# Nanobody substitutions against a Fusobacterium DUF1353 domain-containing protein

Target sequence: MPELDEFNLKYYDGKDFVLEKDYRYMVGEKLIHIPAGFKCDLASVPRVFRNIINTYGDHTKAAVIHDFLYRNGNKIGVTRKEADKVFLAVMKEQGVGFFKRQLMYRAVRTFGMFAYKED

Starting nanobody, numbered sequentially along the chain: QVQLQESGGGLVQAGSSLRLACAATGSISNLRSMGWYRQAPGKQRGMVAIIASTGSTTYADSVKGRFTISRDNAKNTVYLQMNSLKPEDTATYYCHALKLEEGKYRSTVLYYWGQGTQVTVSS

Backbone model:
Amino acid sequence: MPELDEFNLKYYDGKDFVLEKDYRYMVGEKLIHIPAGFKCDLASVPRVFRNIINTYGDHTKAAVIHDFLYRNGNKIGVTRKEADKVFLAVMKEQGVGFFKRQLMYRAVRTFGMFAYKED
Amino acid sequence: QVQLQESGGGLVQAGSSLRLACAATGSISNLRSMGWYRQAPGKQRGMVAIIASTGSTTYADSVKGRFTISRDNAKNTVYLQMNSLKPEDTATYYCHALKLEEGKYRSTVLYYWGQGTQVTVSS
């Protein structure tokens, strides 16, 4: 099981989500550590889905993790492809319906290069 | 700016123990985790052990039960006690720190690395 903590997220100032507690997730031997206090705007998902993404739902956990990996993954050796696979895996685990998760996954595979930070 | 200085590496026989230390200096007020990664020739750098500012620890499966990470808050130093060393533990061990820079509306995560210390375990 790659997940090591419970996921604790709260709205901040009506625009961003903030993690209330540390959240740790393993990708192979790479630790993704999202520290408490991390603020995210979910910009790693294409704009066409932002109306869905900005509403709390079954996709939210996956979107937050994906946003973290797009901003920070390169620094810890997590590639864009790996981050996108994590996105799909977490959506599946959270019960996101097949068509919704496949559509969102293919969107980030197609357009995510514009959001993924290489540096 | 954070500077990380490792110490305690060396050449030991299998079954031996070593203790690594990593001292953090500079702008260390917002460090959220410290710990150790390692890289052997031909392999990717991988997590060994991490200790968060809360005290929570995470270990790679390959080192669980043999390695222990601890932190001395007064000295801003983390230690890695490595027991029952095996030849497969041979690697360069890098100290790692994660800093959270809080902005009014967004936060930024910064990663810091030490220069590395060699651990070689002979059979």

All structures and binding outcomes here were computed rather than measured.

## CDR3 and the CDR2 contact with target Leu31

Trial 1 changed the nanobody's serine 107 to arginine, and the variant was predicted to bind worse than its parent, the starting design. In CDR3, Ser107 had hydrogen-bonded to the backbone of target Lys39 and, through its own backbone, to target Arg71. Arginine could not be placed reliably, but it was probably too bulky to sit so near the target's main chain.

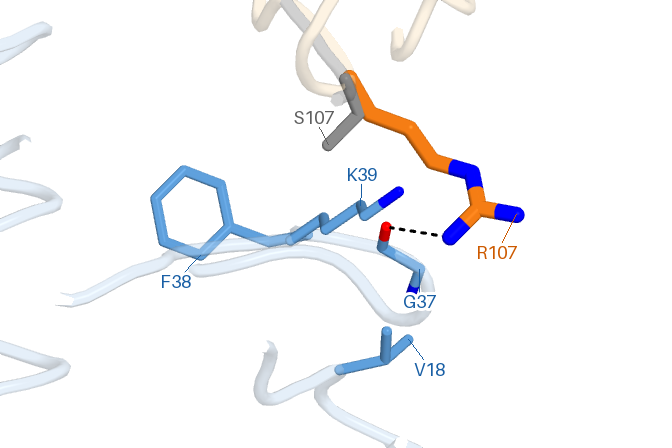
Serine 107 to arginine beside target Gly37, Phe38 and Lys39, with the old side chain gray, the new one orange and target residues blue. Dashes in these pictures mark polar contacts in a single prediction; some don't hold up in repeat predictions, and the text doesn't count them.

Trial 2, leucine 98 to arginine in CDR3, also gave worse predicted binding. Leu98 had rested against target Pro35, whereas the arginine's position was uncertain. A long, charged side chain may have been a poor partner for that nonpolar ring.

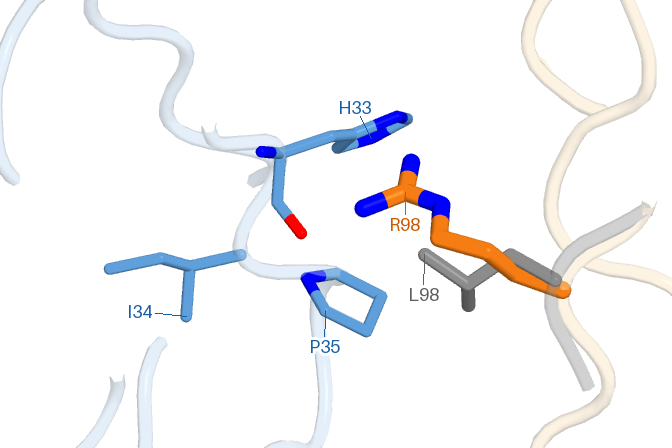
Leucine 98 to arginine, overlaid on the parent's pose, with target His33, Ile34 and Pro35.

With isoleucine 50 to lysine in CDR2, trial 3 was predicted to bind worse. Ile50 had made a hydrophobic contact with target Leu31. No dependable arrangement emerged for lysine, whose charge would probably be costly to bury there.

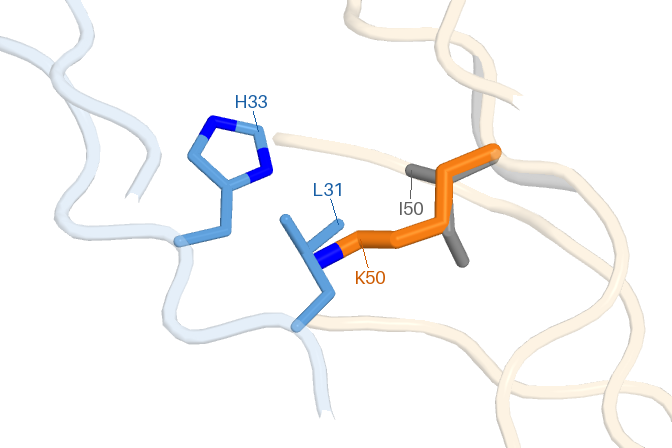
Isoleucine 50 to lysine, overlaid on the parent's pose, with target Leu31 and His33.

Trial 4 combined lysine 104 to aspartate with valine 109 to asparagine in CDR3 and was predicted to bind worse. The original residues had made backbone hydrogen bonds to target Lys39 and Lys75, respectively, and Val109 had also lain against target Pro35 and Phe38. Neither replacement was placed with confidence. A polar amide may have suited that hydrophobic patch poorly, although the charge reversal could also have contributed.

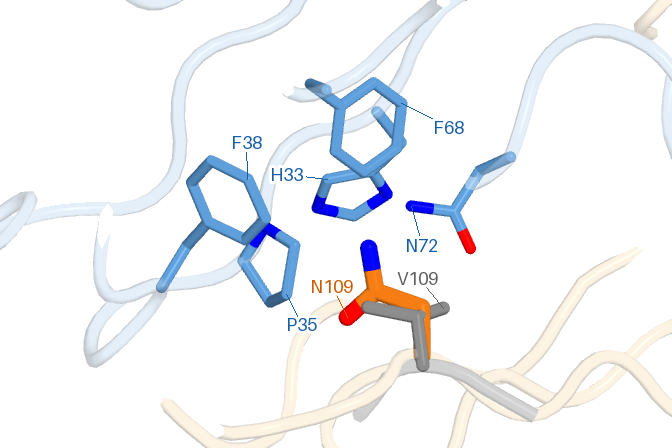
Valine 109 to asparagine among target Pro35, Phe38, Phe68 and Asn72.

Trial 5 changed tyrosine 105 to arginine; the variant was predicted to bind better and became the parent. Both residues only grazed target Asp16 and Lys39, with arginine also brushing Cys40, so their own contacts did not explain the gain. Nearby, binder Ser107 gained packing against target Phe38 and a hydrogen bond to the Gly37 backbone, suggesting that CDR3 had settled more closely.

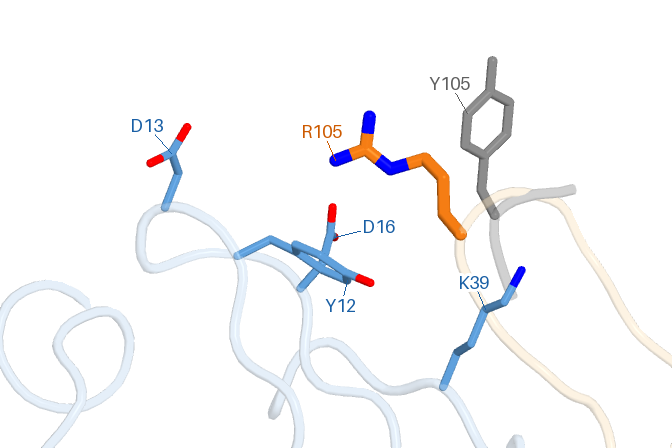
Tyrosine 105 to arginine near target Tyr12, Asp13, Asp16 and Lys39.

Leucine 100 to tryptophan, in trial 6, was predicted to bind worse than this new parent. Leu100 of CDR3 had covered target Pro35 and Gly37. The tryptophan's contacts were uncertain, but its rigid rings may have fitted that surface less well.

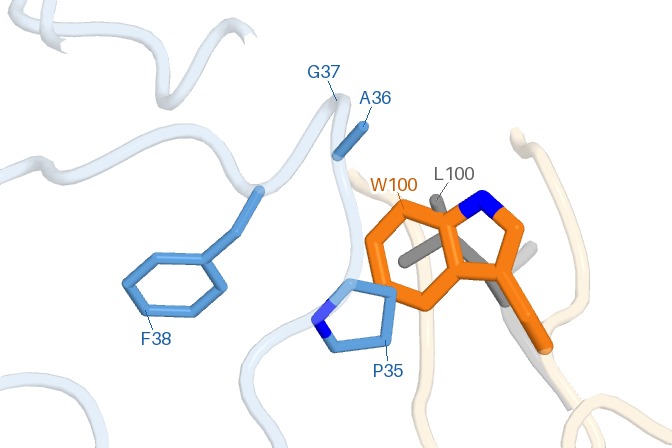
Leucine 100 to tryptophan beside target Pro35, Ala36, Gly37 and Phe38.

Trial 7 paired threonine 54 to methionine with tyrosine 111 to glutamate, and predicted binding was far worse. Thr54 in CDR2 had scarcely reached target Asp22, while Tyr111 in CDR3 had packed against target Asn72, Lys75 and Ile76. Losing the aromatic ring seemed the likelier cause, but the substitutions were not separated and neither had a reliable position.

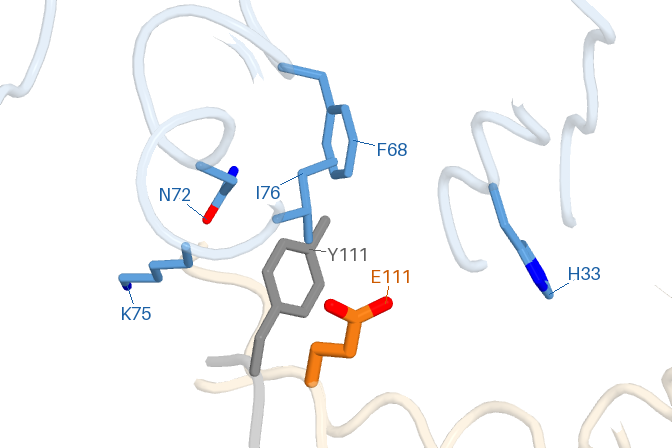
Tyrosine 111 to glutamate near target Asn72, Lys75 and Ile76.

In trial 8, arginine 106 to phenylalanine in CDR3 was predicted to bind far worse. Arg106 had lain against target Asp41 and Arg71, despite sharing the latter's positive charge. Phenylalanine could not be located confidently. Any relief from repulsion was apparently outweighed, perhaps because a nonpolar ring suited these charged neighbors poorly.

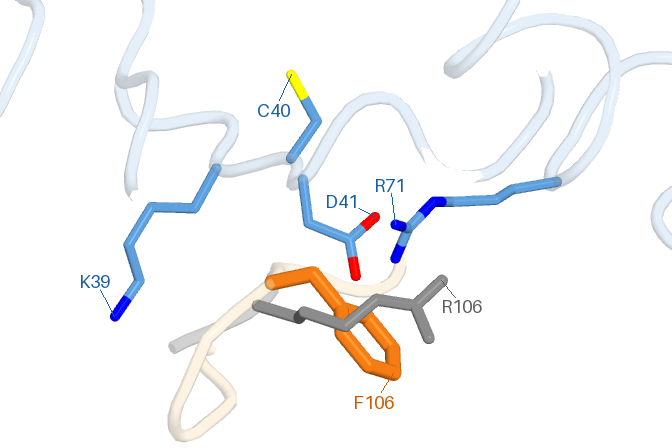
Arginine 106 to phenylalanine with target Lys39, Cys40, Asp41 and Arg71.

Trial 9, leucine 98 to valine, likewise made predicted binding far worse. In this parent, Leu98 contacted both target His33 and Pro35. Valine's placement was unresolved, but being shorter and branched nearer the backbone, it may have failed to reach them.

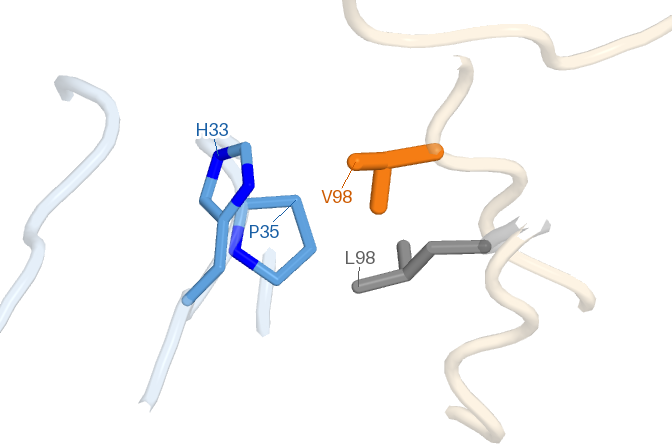
Leucine 98 to valine beside target His33 and Pro35.

## The loops facing target Asp22 and Pro35 through Lys39

Trial 10 changed threonine 54 to histidine and was predicted to bind about the same, so the parent was kept. Histidine packed against target Asp22, which threonine had only skimmed. The added CDR2 contact brought no evident benefit.

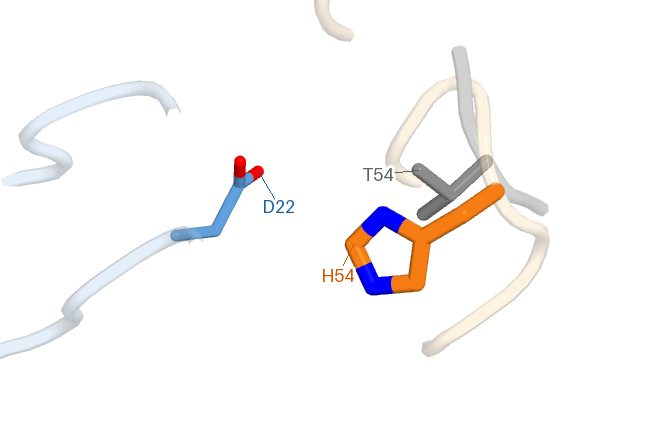
Threonine 54 to histidine next to target Asp22.

Far worse binding was predicted for trial 11, serine 107 to isoleucine. Ser107 had hydrogen-bonded to the backbones of target Gly37 and Lys39 and rested on Phe38, while its main chain bonded to Lys39 and Arg71. Isoleucine had no trustworthy placement. It lacks the hydroxyl, and its branched bulk could have disturbed the close pairing of the two backbones.

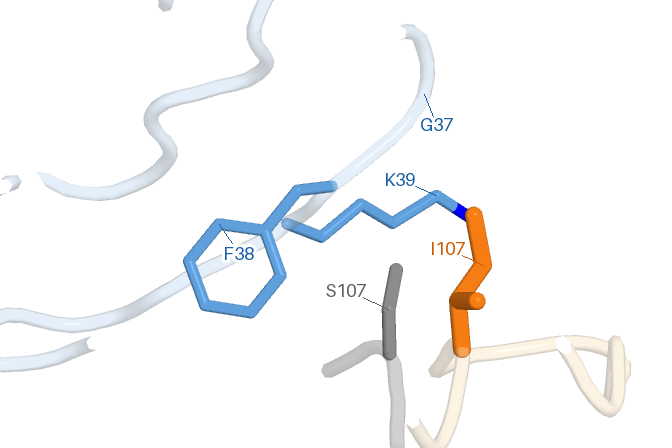
Serine 107 to isoleucine, overlaid on the parent's pose, with target Gly37, Phe38 and Lys39.

Trial 12 combined leucine 100 to isoleucine with serine 107 to alanine and was predicted to bind far worse. Isoleucine altered the branching of a side chain that had met target Pro35 and Gly37, and alanine removed the hydroxyl facing the target backbone. The new contacts were uncertain, and either substitution could have been responsible.

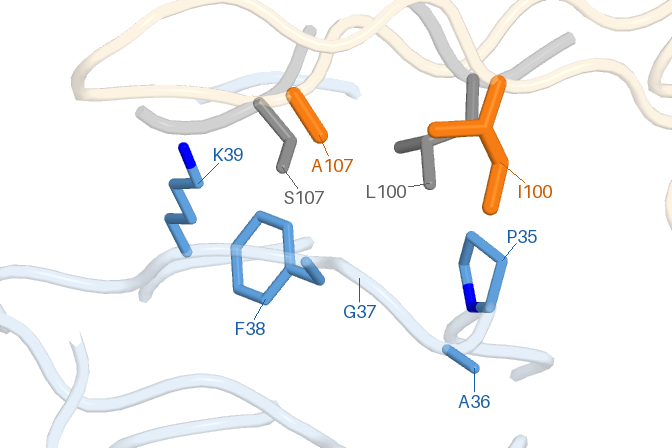
Serine 107 to alanine and leucine 100 to isoleucine along target Pro35 through Lys39.

Arginine 32 to tryptophan in CDR1, trial 13, was also predicted to bind far worse. Arg32 had leaned on target Pro35 and hydrogen-bonded to the Ala36 backbone. Tryptophan was not positioned reliably, and it probably lacked the flexible reach to do both.

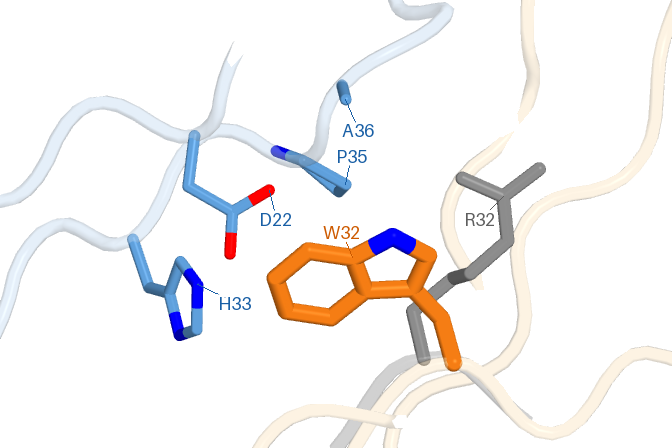
Arginine 32 to tryptophan near target His33, Pro35 and Ala36.

Trial 14 introduced alanine 52 to proline and leucine 100 to tyrosine, with worse predicted binding. Ala52 in CDR2 had made only glancing contact with target Asp22 and His33, while Leu100 had sat against target Pro35 and Gly37. Neither new residue had a clear position. Tyrosine may have fitted poorly, as suspected for tryptophan, or proline may have strained CDR2.

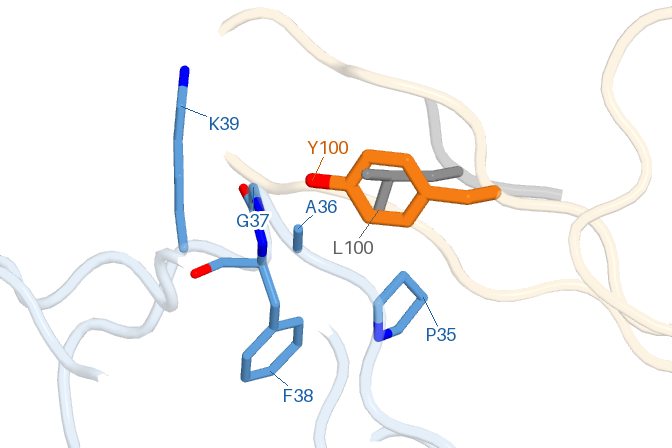
Leucine 100 to tyrosine along target Pro35 through Lys39.

## Around target His33 and Arg71

In trial 15, leucine 98 to glutamine was predicted to bind better, and it joined Arg105 in the parent. Glutamine kept the contact with target Pro35 and replaced packing against His33 with a hydrogen bond to its backbone. An uncharged side chain with enough reach and a polar tip appeared to suit this site. Elsewhere, binder Arg105 gained packing and a salt bridge with target Asp41, while Ser107 lost its bond to target Gly37 and Val109 its packing against target Asn72.

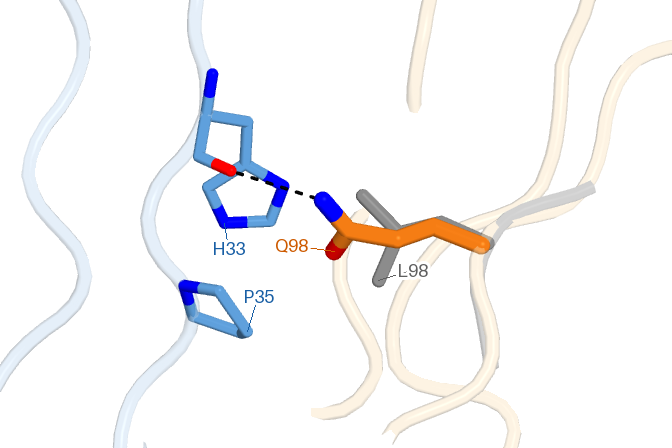
Leucine 98 to glutamine beside target His33 and Pro35.

Trial 16 paired leucine 100 to valine with arginine 106 to lysine and was predicted to bind far worse. In this parent, Leu100 had contacted target Gly37 and Phe38, and Arg106 had lain against target Arg71. Neither replacement could be placed securely. Both kept the general chemistry but shortened the side chain, suggesting that reach or shape mattered at one or both positions.

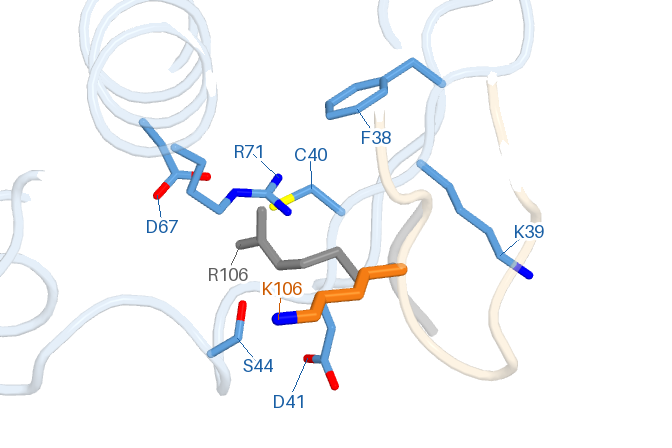
Arginine 106 to lysine among target Lys39, Asp41, Asp67 and Arg71.

Trial 17 changed the binder's leucine 31 to isoleucine and alanine 52 to leucine; predicted binding was better, and both were kept. Position 31 in CDR1 had no consistent target contact before or after. Leu52 packed against target Asp22, Arg24 and His33, apparently filling space that alanine had left open. Binder Ser33 also gained a hydrogen bond to target His33, and Leu100 regained contact with target Pro35. The contacts pointed to Leu52, although it was never tested alone.

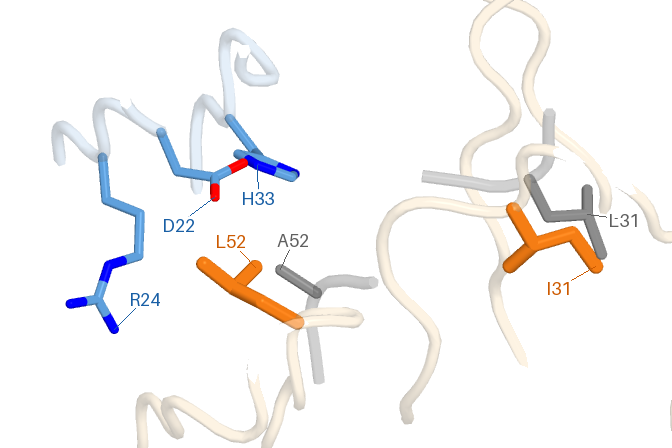
Alanine 52 to leucine and leucine 31 to isoleucine, with target Asp22, Arg24 and His33.

## The whole interface

The best design came from trial 17 and carried Ile31, Leu52, Gln98 and Arg105. It was predicted to bind far better than the starting nanobody, with moderate confidence in the modelled interface.

Final sequence: QVQLQESGGGLVQAGSSLRLACAATGSISNIRSMGWYRQAPGKQRGMVAIILSTGSTTYADSVKGRFTISRDNAKNTVYLQMNSLKPEDTATYYCHAQKLEEGKRRSTVLYYWGQGTQVTVSS

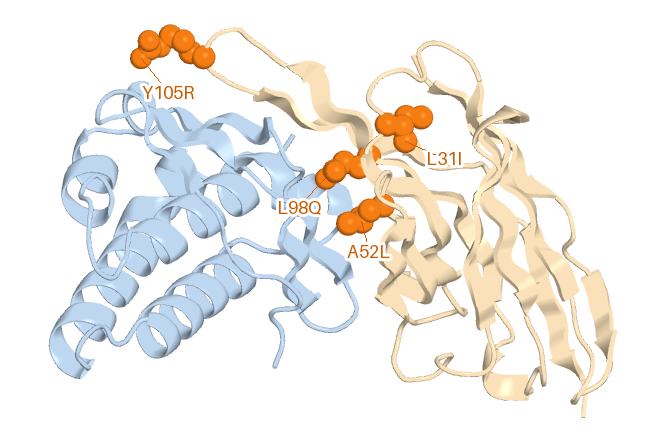
The final complex, with the target pale blue, the binder pale orange and side chains that differ from the start as orange spheres.

The predictions favored a binder that covered target Pro35 through Phe38 with closely fitted aliphatic side chains, Leu100 and Val109, flanked by hydrogen bonds to the target backbone. Those bonds came from a long arginine at binder position 32, a neutral glutamine at 98 and a small serine at 107. Arginine was preferred at 106, between target Asp41 and Arg71, and at 105, where it finally formed a salt bridge with target Asp16.

Around this center, the models favored hydrophobic Ile50 and the untested framework residue Met47 against target Leu31. On the less direct evidence of paired substitutions, they also favored leucine at 52 beside target His33 and aromatic Tyr111 against the helical target residues Asn72, Lys75 and Ile76.

The predictions argued against positive charge at binder positions 50 and 98, a short branched residue at 98, bulk at 107, and aromatic rings at 32, 100 and 106. Even conservative pairs of substitutions involving 100 with 106 or 107 fared far worse, suggesting that this target called for precise side-chain shape as well as suitable chemistry.